# Substitutions in a minibinder against a Burkholderiaceae thioesterase

The target was a thioesterase from Burkholderiaceae.

Target sequence: MSDTRFERGSETARPGFLALCRVVRDPSDPARFAGDADPRRYGDWSSAQPALLVIEALHQFAVKASRTMHGAPALMVPAQLRELTLHRVDGYPRLALSGTVAKHGDGYRVDVSARNADANMYPAVASGTVFVALMPARVPAFSAPGARP

Starting minibinder: MREEVEKMIELYEKAREKLIAEVEELLSNPNPSDEDWDEIDSINDDIEELEEVIEYLKKVLKNGDYDKVPLEATAYVQAVLQSA

Computed backbone of the complex, before any changes:
């Protein structure tokens, strides 16, 4: 099983980087993506305001969708969020996300929206455009496996 | 705005230091298992991602470009700081 390392002796192991949002490419339209975000993936997440978690989900969606569009290893930063519409959100609902990715300069433009998946009729929660910048690759500070004293 | 970005950098740097300490603890084992090495690799990947976000935040602070604050890592940072 390819996920055994995530069970480091505890089911409460810390989630990975960008684990708030999962993203899947539309098999019939390579520029379209769907996703979900669940605040409970970070366990006892109690200090963030609900609106900030929604915005974070938009950013994570954009980075993950852009990485999939890019198709090669790359470090990316959601450098700008524009045209943000944000509705009132109570509590920490699960979000259903959708969006499209297009090349924009040396990076990507992601138009993304989020709806409340815990409420009937999936009411709108947020939408916006995220511009994702590619960052230069850097050599890791730590050695690869096999370099033991 | 400036103060908020400075607080983000401080928290992100603290999370980075904790991740580094975790790698150092794993490396203090004279005979790490294959699972230990997989964990080290995973944490190193997270450190690299976090370092890039921190560097971008520092550029935001230097340039005063506060409409360009990345927020993709805030929940991750809090999870790192809250983990035992």
């Amino acid at each position: 099983m390819s996920d055994t390392r995530f069970e480091r002796g505890s089911e409460t192991a810390r989630p990975g980087f960008l684990a708030l949002c999962r993203v899947v490419r539309d098999p019939s339209d390579p520029a379209r993506f769907a996703g979900d975000a669940d605040p409970r993936r970070y366990g006892d997440w109690s200090s963030a305001q609900p609106a900030l978690l929604v915005i974070e989900a938009l950013h994570q969606f954009a980075v993950k969708a852009s990485r999939t569009m890019h198709g090669a290893p790359a470090l990316m930063v959601p450098a700008q969020l524009r045209e943000l519409t944000l509705h009132r959100v109570d509590g920490y609902p699960r979000l259903a996300l959708s969006g499209t990715v297009a090349k924009h300069g040396d990076g990507y433009r992601v138009d993304v929206s989020a709806r409340n998946a815990d409420a009937n009729m999936y009411p709108a929660v947020a939408s916006g455009t995220v511009f994702v910048a590619l960052m230069p690759a850097r050599v890791p500070a730590f050695s690869a496996p096999g370099a033991r004293p | 705005m400036r103060e908020e970005v400075e607080k983000m950098i401080e928290l992100y740097e603290k999370a980075r230091e904790k991740l580094i300490a975790e790698v150092e603890e794993l490396l203090s084992n004279p005979n790490p298992s294959d699972e230990d090495w997989d964990e080290i690799d995973s944490i190193n990947d997270d450190i690299e991602e976090l370092e890039e976000v921190i560097e971008y935040l520092k550029k935001v602070l230097k340039n005063g470009d506060y409409d360009k604050v990345p927020l993709e890592a805030t929940a991750y940072v809090q999870a790192v700081l809250q983990s035992a």

All structures and binding effects described here were computed, and none was measured.

## E48I

Introduced into the starting design, E48I produced no net change in predicted binding. Glu48, in the binder's second helix, had rested against the target's Leu75. Isoleucine kept that contact and also reached Pro140. A hydrophobic side chain suits such nonpolar neighbours, but the extra contact brought no clear benefit, so the starting sequence remained the working design.

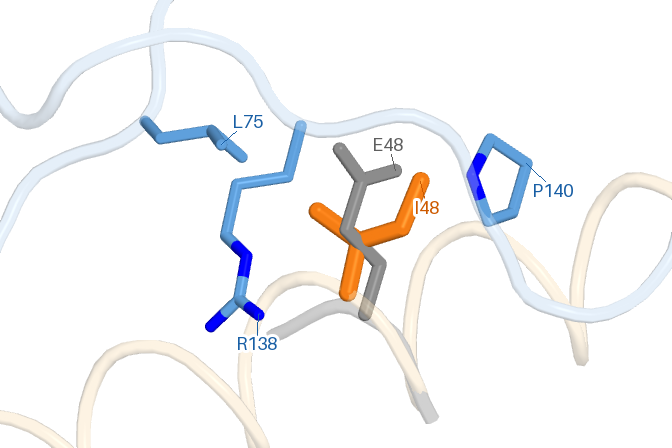
E48I beside target Leu75, Arg138 and Pro140, with the old side chain in gray, the new one in orange and target residues in blue. These views use one predicted model apiece and draw its polar contacts as dashes; the text goes by what most predictions agree on, which may be fewer bonds.

## A79R + S83Q

The model suggested that A79R + S83Q left affinity lower than before. Ala79, in the binder's third helix, had sat against target Pro15, while Ser83 just beyond it grazed target Arg14. The mutant could not be placed reliably on the target. A long, positive arginine may have been unwelcome so near Arg14, although either substitution could have been responsible. Both were dropped.

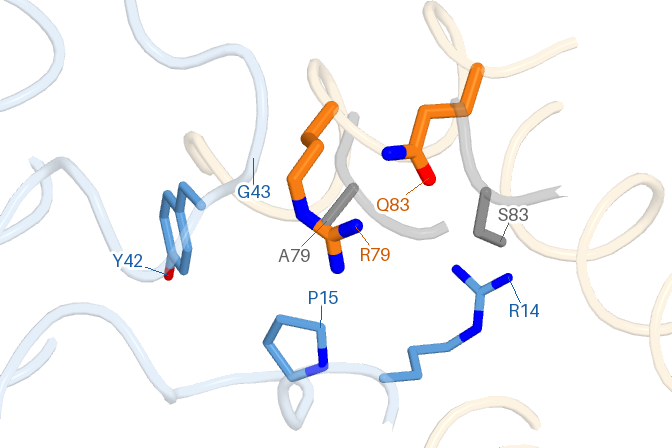
A79R + S83Q with target Arg14, Pro15, Tyr42 and Gly43.

## E52Q + Y76W

The E52Q + Y76W pair reduced predicted affinity and was discarded. In the binder's second helix, Glu52 had touched target Met135 and formed a salt bridge with Arg138. In the third, Tyr76 had lain against target Gly16 and Phe17. Glutamine removes a charge and tryptophan enlarges a ring, but with no dependable model of the complex, the cause stayed open.

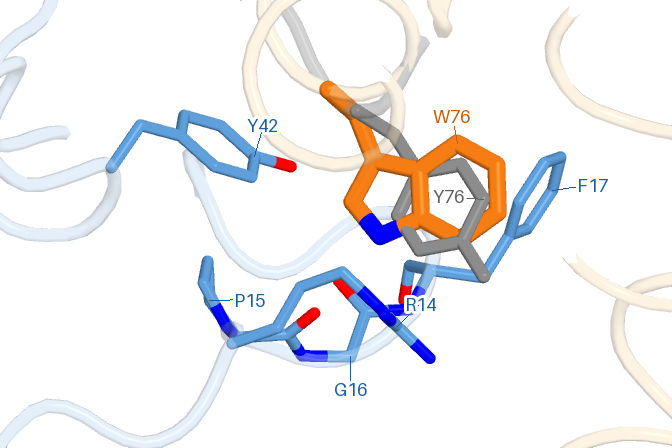
Y76W, overlaid on the earlier design's pose, with target Arg14, Pro15, Gly16, Phe17 and Tyr42.

## E49V

E49V weakened modelled binding and was not kept. Glu49, in the binder's second helix, had both leaned on target Phe17 and paired with Arg67. Valine is shorter and uncharged, so it cannot form that salt bridge. The mutant's position on the target was uncertain, but this single change suggested that the acid mattered.

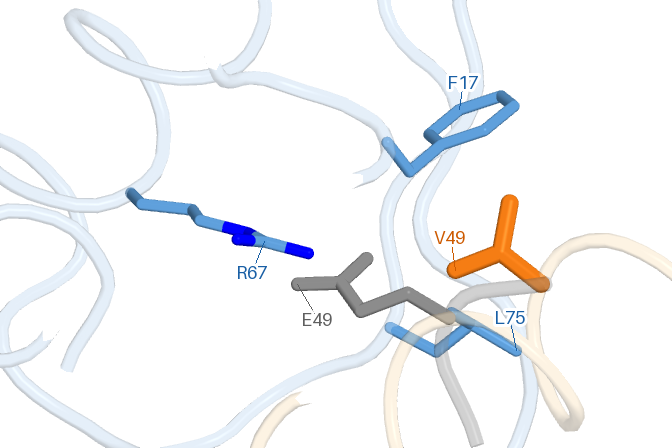
E49V with target Phe17, Arg67 and Leu75.

## I20F + E39A

Predicted binding after I20F + E39A was worse than that of the working design, which stayed in place. Ile20, in the binder's first helix, had contacted target Phe142, and Glu39, in the second, had made a salt bridge with target Arg8. No trustworthy complex emerged. Phenylalanine may have been too bulky, or alanine may have given up a useful charge.

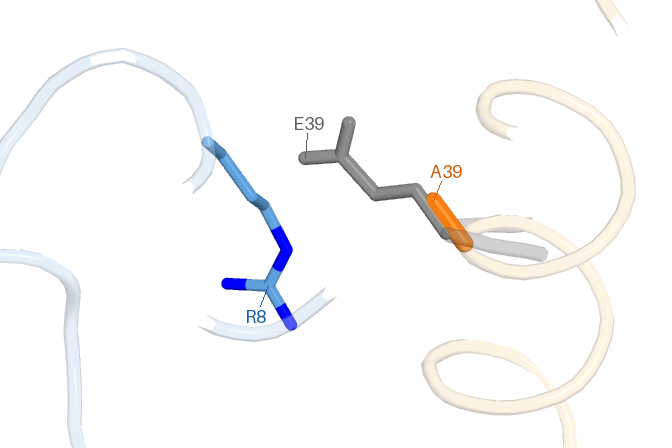
E39A, overlaid on the earlier design's pose, with target Arg8.

## Y56F + L71M

The short version for Y56F + L71M: likely worse binding. Tyr56, in the binder's second helix, had covered the target's strand residues Val77 and Ala79. Leu71, in the following loop, had touched target His59 and made a backbone hydrogen bond to it. Removing a hydroxyl and exchanging one hydrophobic chain for another look mild, yet the binding mode became unclear. The old contacts offered no firm explanation, and the pair was set aside.

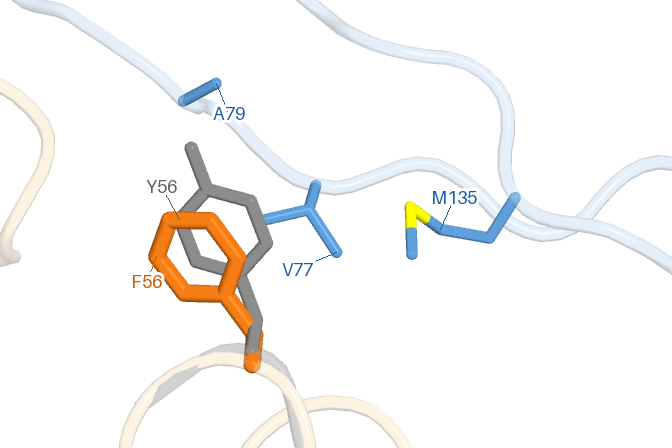
Y56F, overlaid on the earlier design's pose, with target Val77, Ala79 and Met135.

## D46I

Introduced into the working design, D46I produced a loss in computed binding and was dropped. Asp46, in the binder's second helix, had only brushed target Gly16 and Phe17, and the mutant found no well-defined placement. Such light contact did not explain the loss, although a polar group may suit this stretch of target backbone better than a branched hydrocarbon.

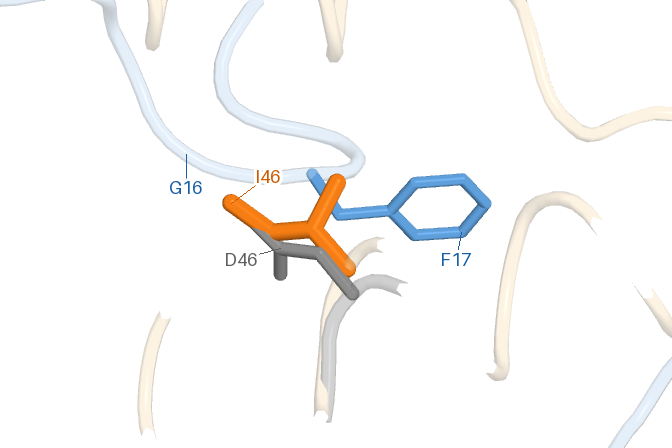
D46I, overlaid on the earlier design's pose, with target Gly16 and Phe17.

## E39D + A73R

The model suggested that E39D + A73R lowered affinity, and neither substitution was retained. Aspartate kept the charge with which binder Glu39 had engaged target Arg8, but shortened its reach. Arginine replaced the small loop residue Ala73, which had nestled against target Phe17. Crowding there was plausible, but the predicted complex was too uncertain to show it.

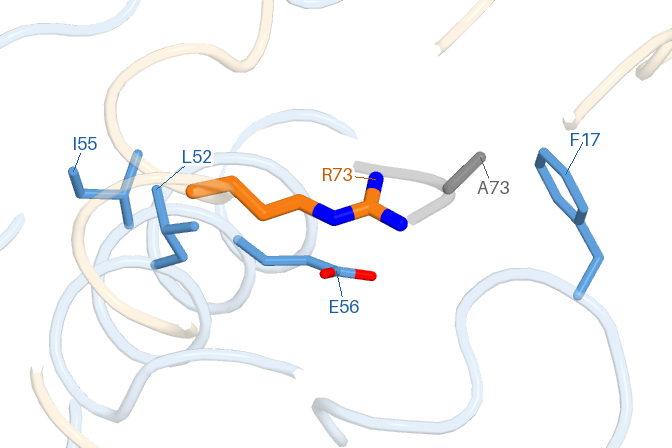
A73R, overlaid on the earlier design's pose, with target Phe17, Leu52, Ile55 and Glu56.

## K68S + T74I

The K68S + T74I combination reduced expected affinity and was also left behind. The binder's loop residue Lys68 had skimmed target Ala79 and Gln80. Thr74, at the start of the third helix, had made a backbone hydrogen bond to target Glu56. Isoleucine retains the backbone but trades a hydroxyl for bulk, which might have disturbed this junction. Without a reliable structure, the two effects could not be separated.

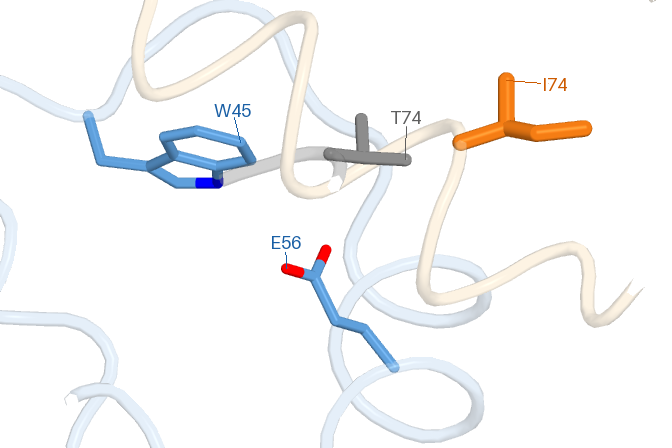
T74I, overlaid on the earlier design's pose, with target Trp45 and Glu56.

## Y56V + Q78F

Y56V + Q78F weakened predicted binding, leaving the working design unchanged. Valine removed the binder ring that had lain over target Val77 and Ala79. Phenylalanine removed the amide of Gln78, a third-helix residue that had hydrogen-bonded to target Ser47. Either loss could have mattered, and the model settled on no clear arrangement.

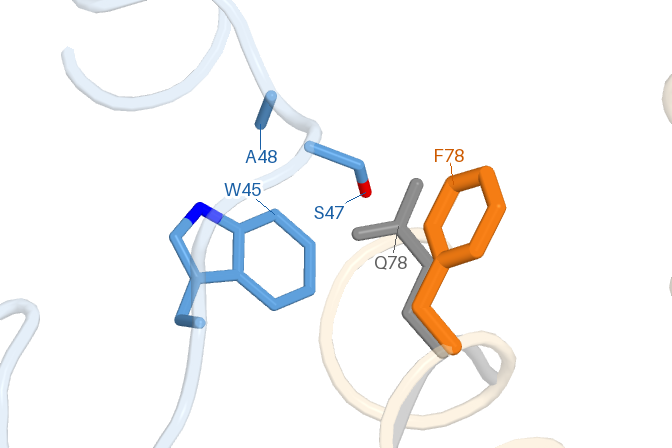
Q78F, overlaid on the earlier design's pose, with target Trp45, Ser47 and Ala48.

## E22T

Modelled binding after E22T was poorer than that of the working design, so glutamate stayed. Glu22, in the binder's first helix, had formed a salt bridge with target Arg14. Threonine is short, neutral and less comfortable in a helix. The mutant's placement was unreliable, but losing the charge pair was a reasonable explanation.

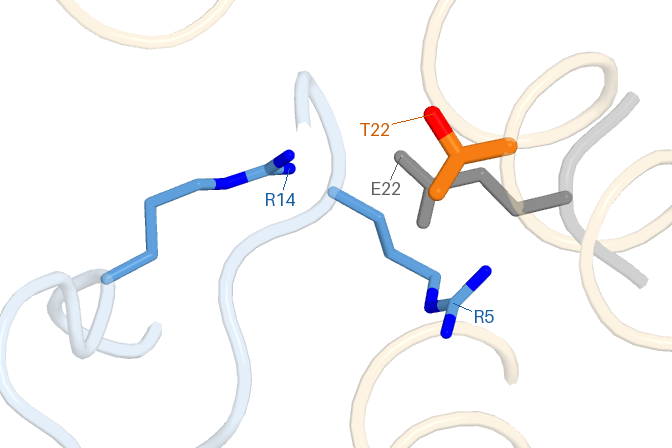
E22T with target Arg5 and Arg14.

## E48I + E72Y

The short version for E48I + E72Y: likely much better binding. Binder Ile48 again touched target Leu75 and Pro140. In the binder's loop, Glu72 had contacted target Leu18, His59 and Pro78, with a backbone hydrogen bond to Gln60. Tyr72 lost that bond but kept the other contacts and added Phe17 and Val63. Elsewhere, binder Asp46 now met Phe17 and hydrogen-bonded to its backbone, and binder Thr74 reached target Leu52.

Because E48I alone had been neutral, the gain pointed to E72Y, at least alongside Ile48. An aromatic ring probably filled this largely nonpolar site better than a carboxylate. This mutant became the working design.

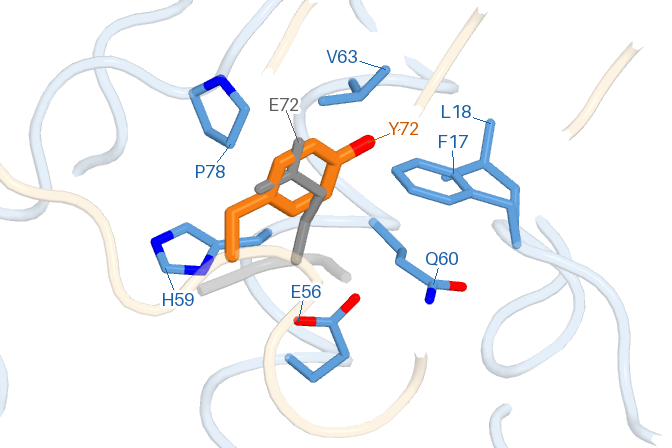
E72Y with target Phe17, Leu18, Glu56, His59, Gln60, Val63 and Pro78.

## L27Y + E49D

Introduced into the new working design, L27Y + E49D produced a loss in predicted binding and was not adopted. Leu27, in the binder's first helix, had touched target Phe142 and Pro145, whereas tyrosine kept only Pro145. Binder Asp49 preserved both the Phe17 contact and the Arg67 salt bridge.

Further away, binder Asp41 lost its salt bridge to target Arg148, Asn44 left Phe142, and Gln82 lost its hydrogen bond to the backbone of target Ser46. The grip on the target's C-terminal tail seemed to loosen, though neither substitution was isolated as the cause.

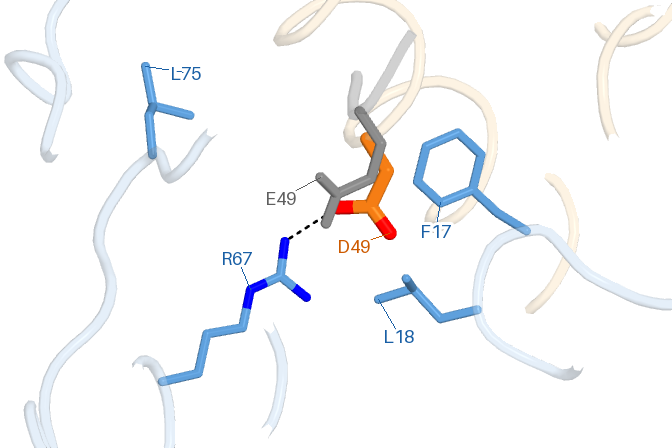
E49D with target Phe17, Leu18, Arg67 and Leu75.

## K59E + A75P

The model suggested that K59E + A75P left affinity higher than before, and both were carried forward. Lys59, in the binder's second helix, had grazed target Pro136, while glutamate made no lasting contact. Binder Ala75 had touched only target Tyr42 in the working design, but Pro75 also met Ala48, Leu52, Leu53 and Glu56. Meanwhile, binder Asn44 and Leu71 lost contact with target Phe142 and Ile55, respectively.

Proline is well tolerated in a helix's first turn, where this one sat, and its compact ring appeared to fit the pocket. A contribution from the charge reversal at position 59 could not be excluded.

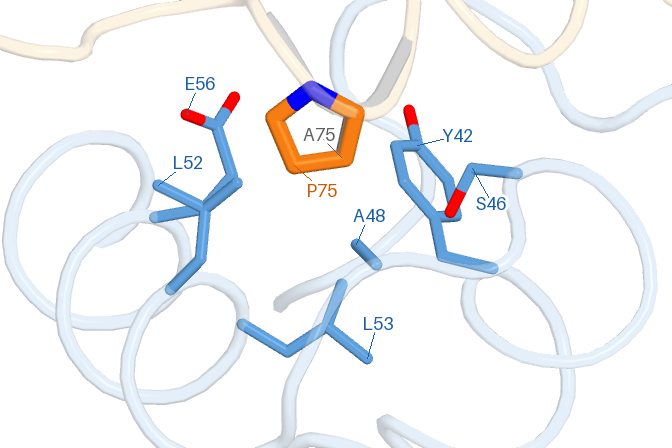
A75P with target Tyr42, Ser46, Ala48, Leu52, Leu53 and Glu56.

## P75L

The P75L substitution sharply reduced predicted affinity, so proline was retained. Leucine kept target Tyr42, Leu52 and Leu53 and added Trp45, but lost Ala48 and Glu56. Binder Ala79 gained a contact with target Pro15. However, binder Leu50 left Phe17, Leu71 left Leu52, and Glu51 lost a salt bridge to Arg138. These scattered changes suggested that the larger, more flexible side chain shifted the whole binder. Shape seemed to matter more than hydrophobicity here.

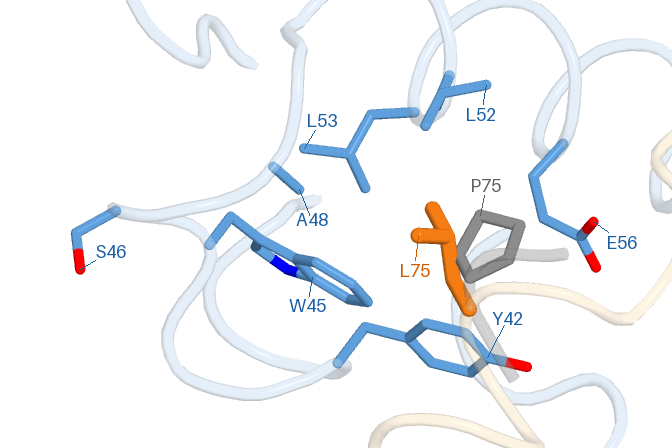
P75L with target Tyr42, Trp45, Ser46, Ala48, Leu52, Leu53 and Glu56.

## E52V

E52V improved computed binding and joined the working design. Binder Glu52 had lain against target Leu75 and Met135 while pairing with Arg138. Valine gave up the salt bridge but kept both nonpolar neighbours, and binder Glu55 gained a contact with Met135. The site probably preferred a small hydrophobic group to a charge. The earlier mutant containing polar Gln52 did not contradict this, and it had also carried Y76W.

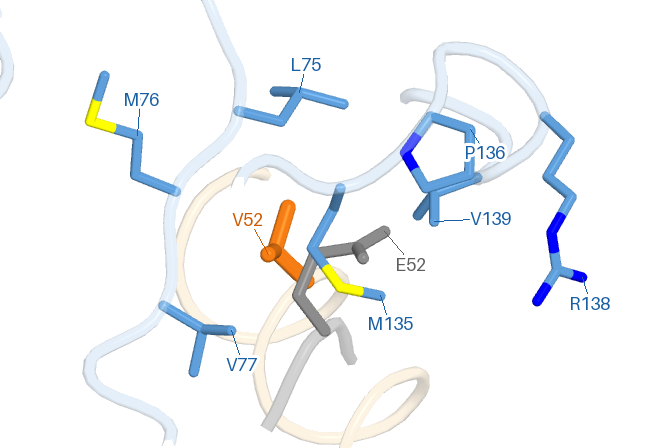
E52V with target Leu75, Met76, Val77, Met135, Pro136, Arg138 and Val139.

## L27N + S83D

Predicted binding after L27N + S83D was on par with that of the working design, so the pair was not kept. Binder Asn27 lost leucine's contact with target Pro145. Near the binder's C terminus, Asp83 turned serine's hydrogen bond with target Arg14 into a salt bridge and also touched Trp45. A loss and a gain may have cancelled, or both may have been unimportant.

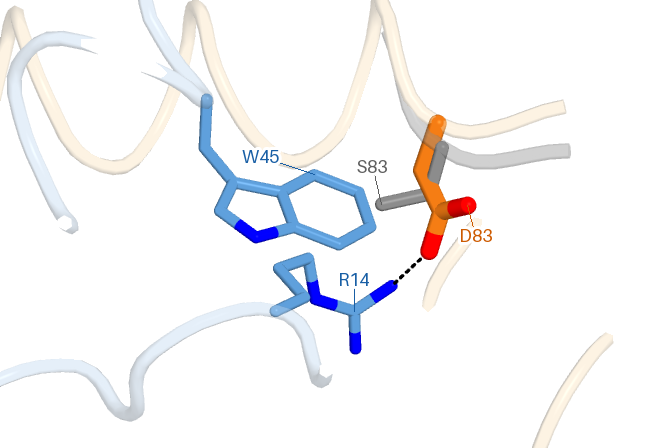
S83D with target Arg14 and Trp45.

## The final design and what the target wants

The best design carried E48I + E52V + K59E + A75P + E72Y. It was predicted to bind far better than the starting sequence, with a confidently modelled interface.

Final minibinder: MREEVEKMIELYEKAREKLIAEVEELLSNPNPSDEDWDEIDSINDDIIELEVVIEYLKEVLKNGDYDKVPLYATPYVQAVLQSA

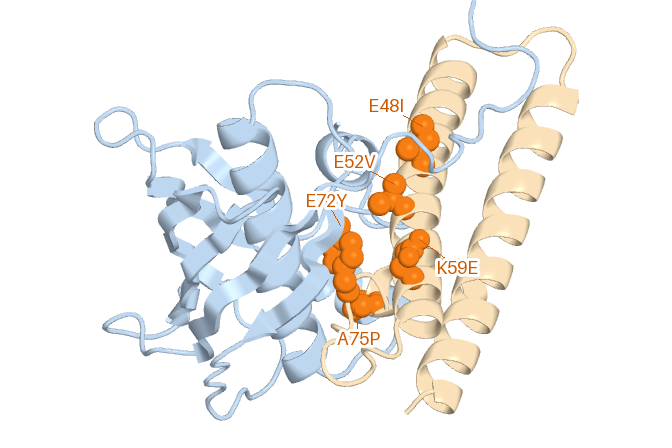
The final complex, with the target in pale blue, the binder in pale orange and side chains that differ from the start as orange spheres.

The predictions favored well-fitted nonpolar side chains at the heart of the interface. The strongest case was an aromatic ring at binder position 72, among target Phe17, His59, Val63 and Pro78. Position 75 favored compact proline against target Tyr42, Leu52 and Leu53, and position 52 favored valine beside target Leu75 and Met135. Binder Ala73 and Tyr76 also lay against Phe17, Ile20 met Phe142, and Tyr56 covered target Val77 while hydrogen-bonding to the backbone of Ala79. These last four binder positions were changed only in pairs, so their requirements were less certain.

Around this core, the predictions favored acids. Single substitutions supported keeping binder Glu22 for target Arg14, Glu49 for Arg67, and Asp46 for the backbone of Phe17. In the final model, binder Asp34, Asp38 and Asp41 also paired with target Arg148, and Glu55 with Arg138.

The changes to avoid, on these predictions, were replacing the acids at binder positions 22, 46 and 49 with neutral branched residues, and putting leucine in place of Pro75. Overall, the models favored charge where it met a target arginine or backbone, and a hydrophobic group of matching size where the surroundings were mostly nonpolar.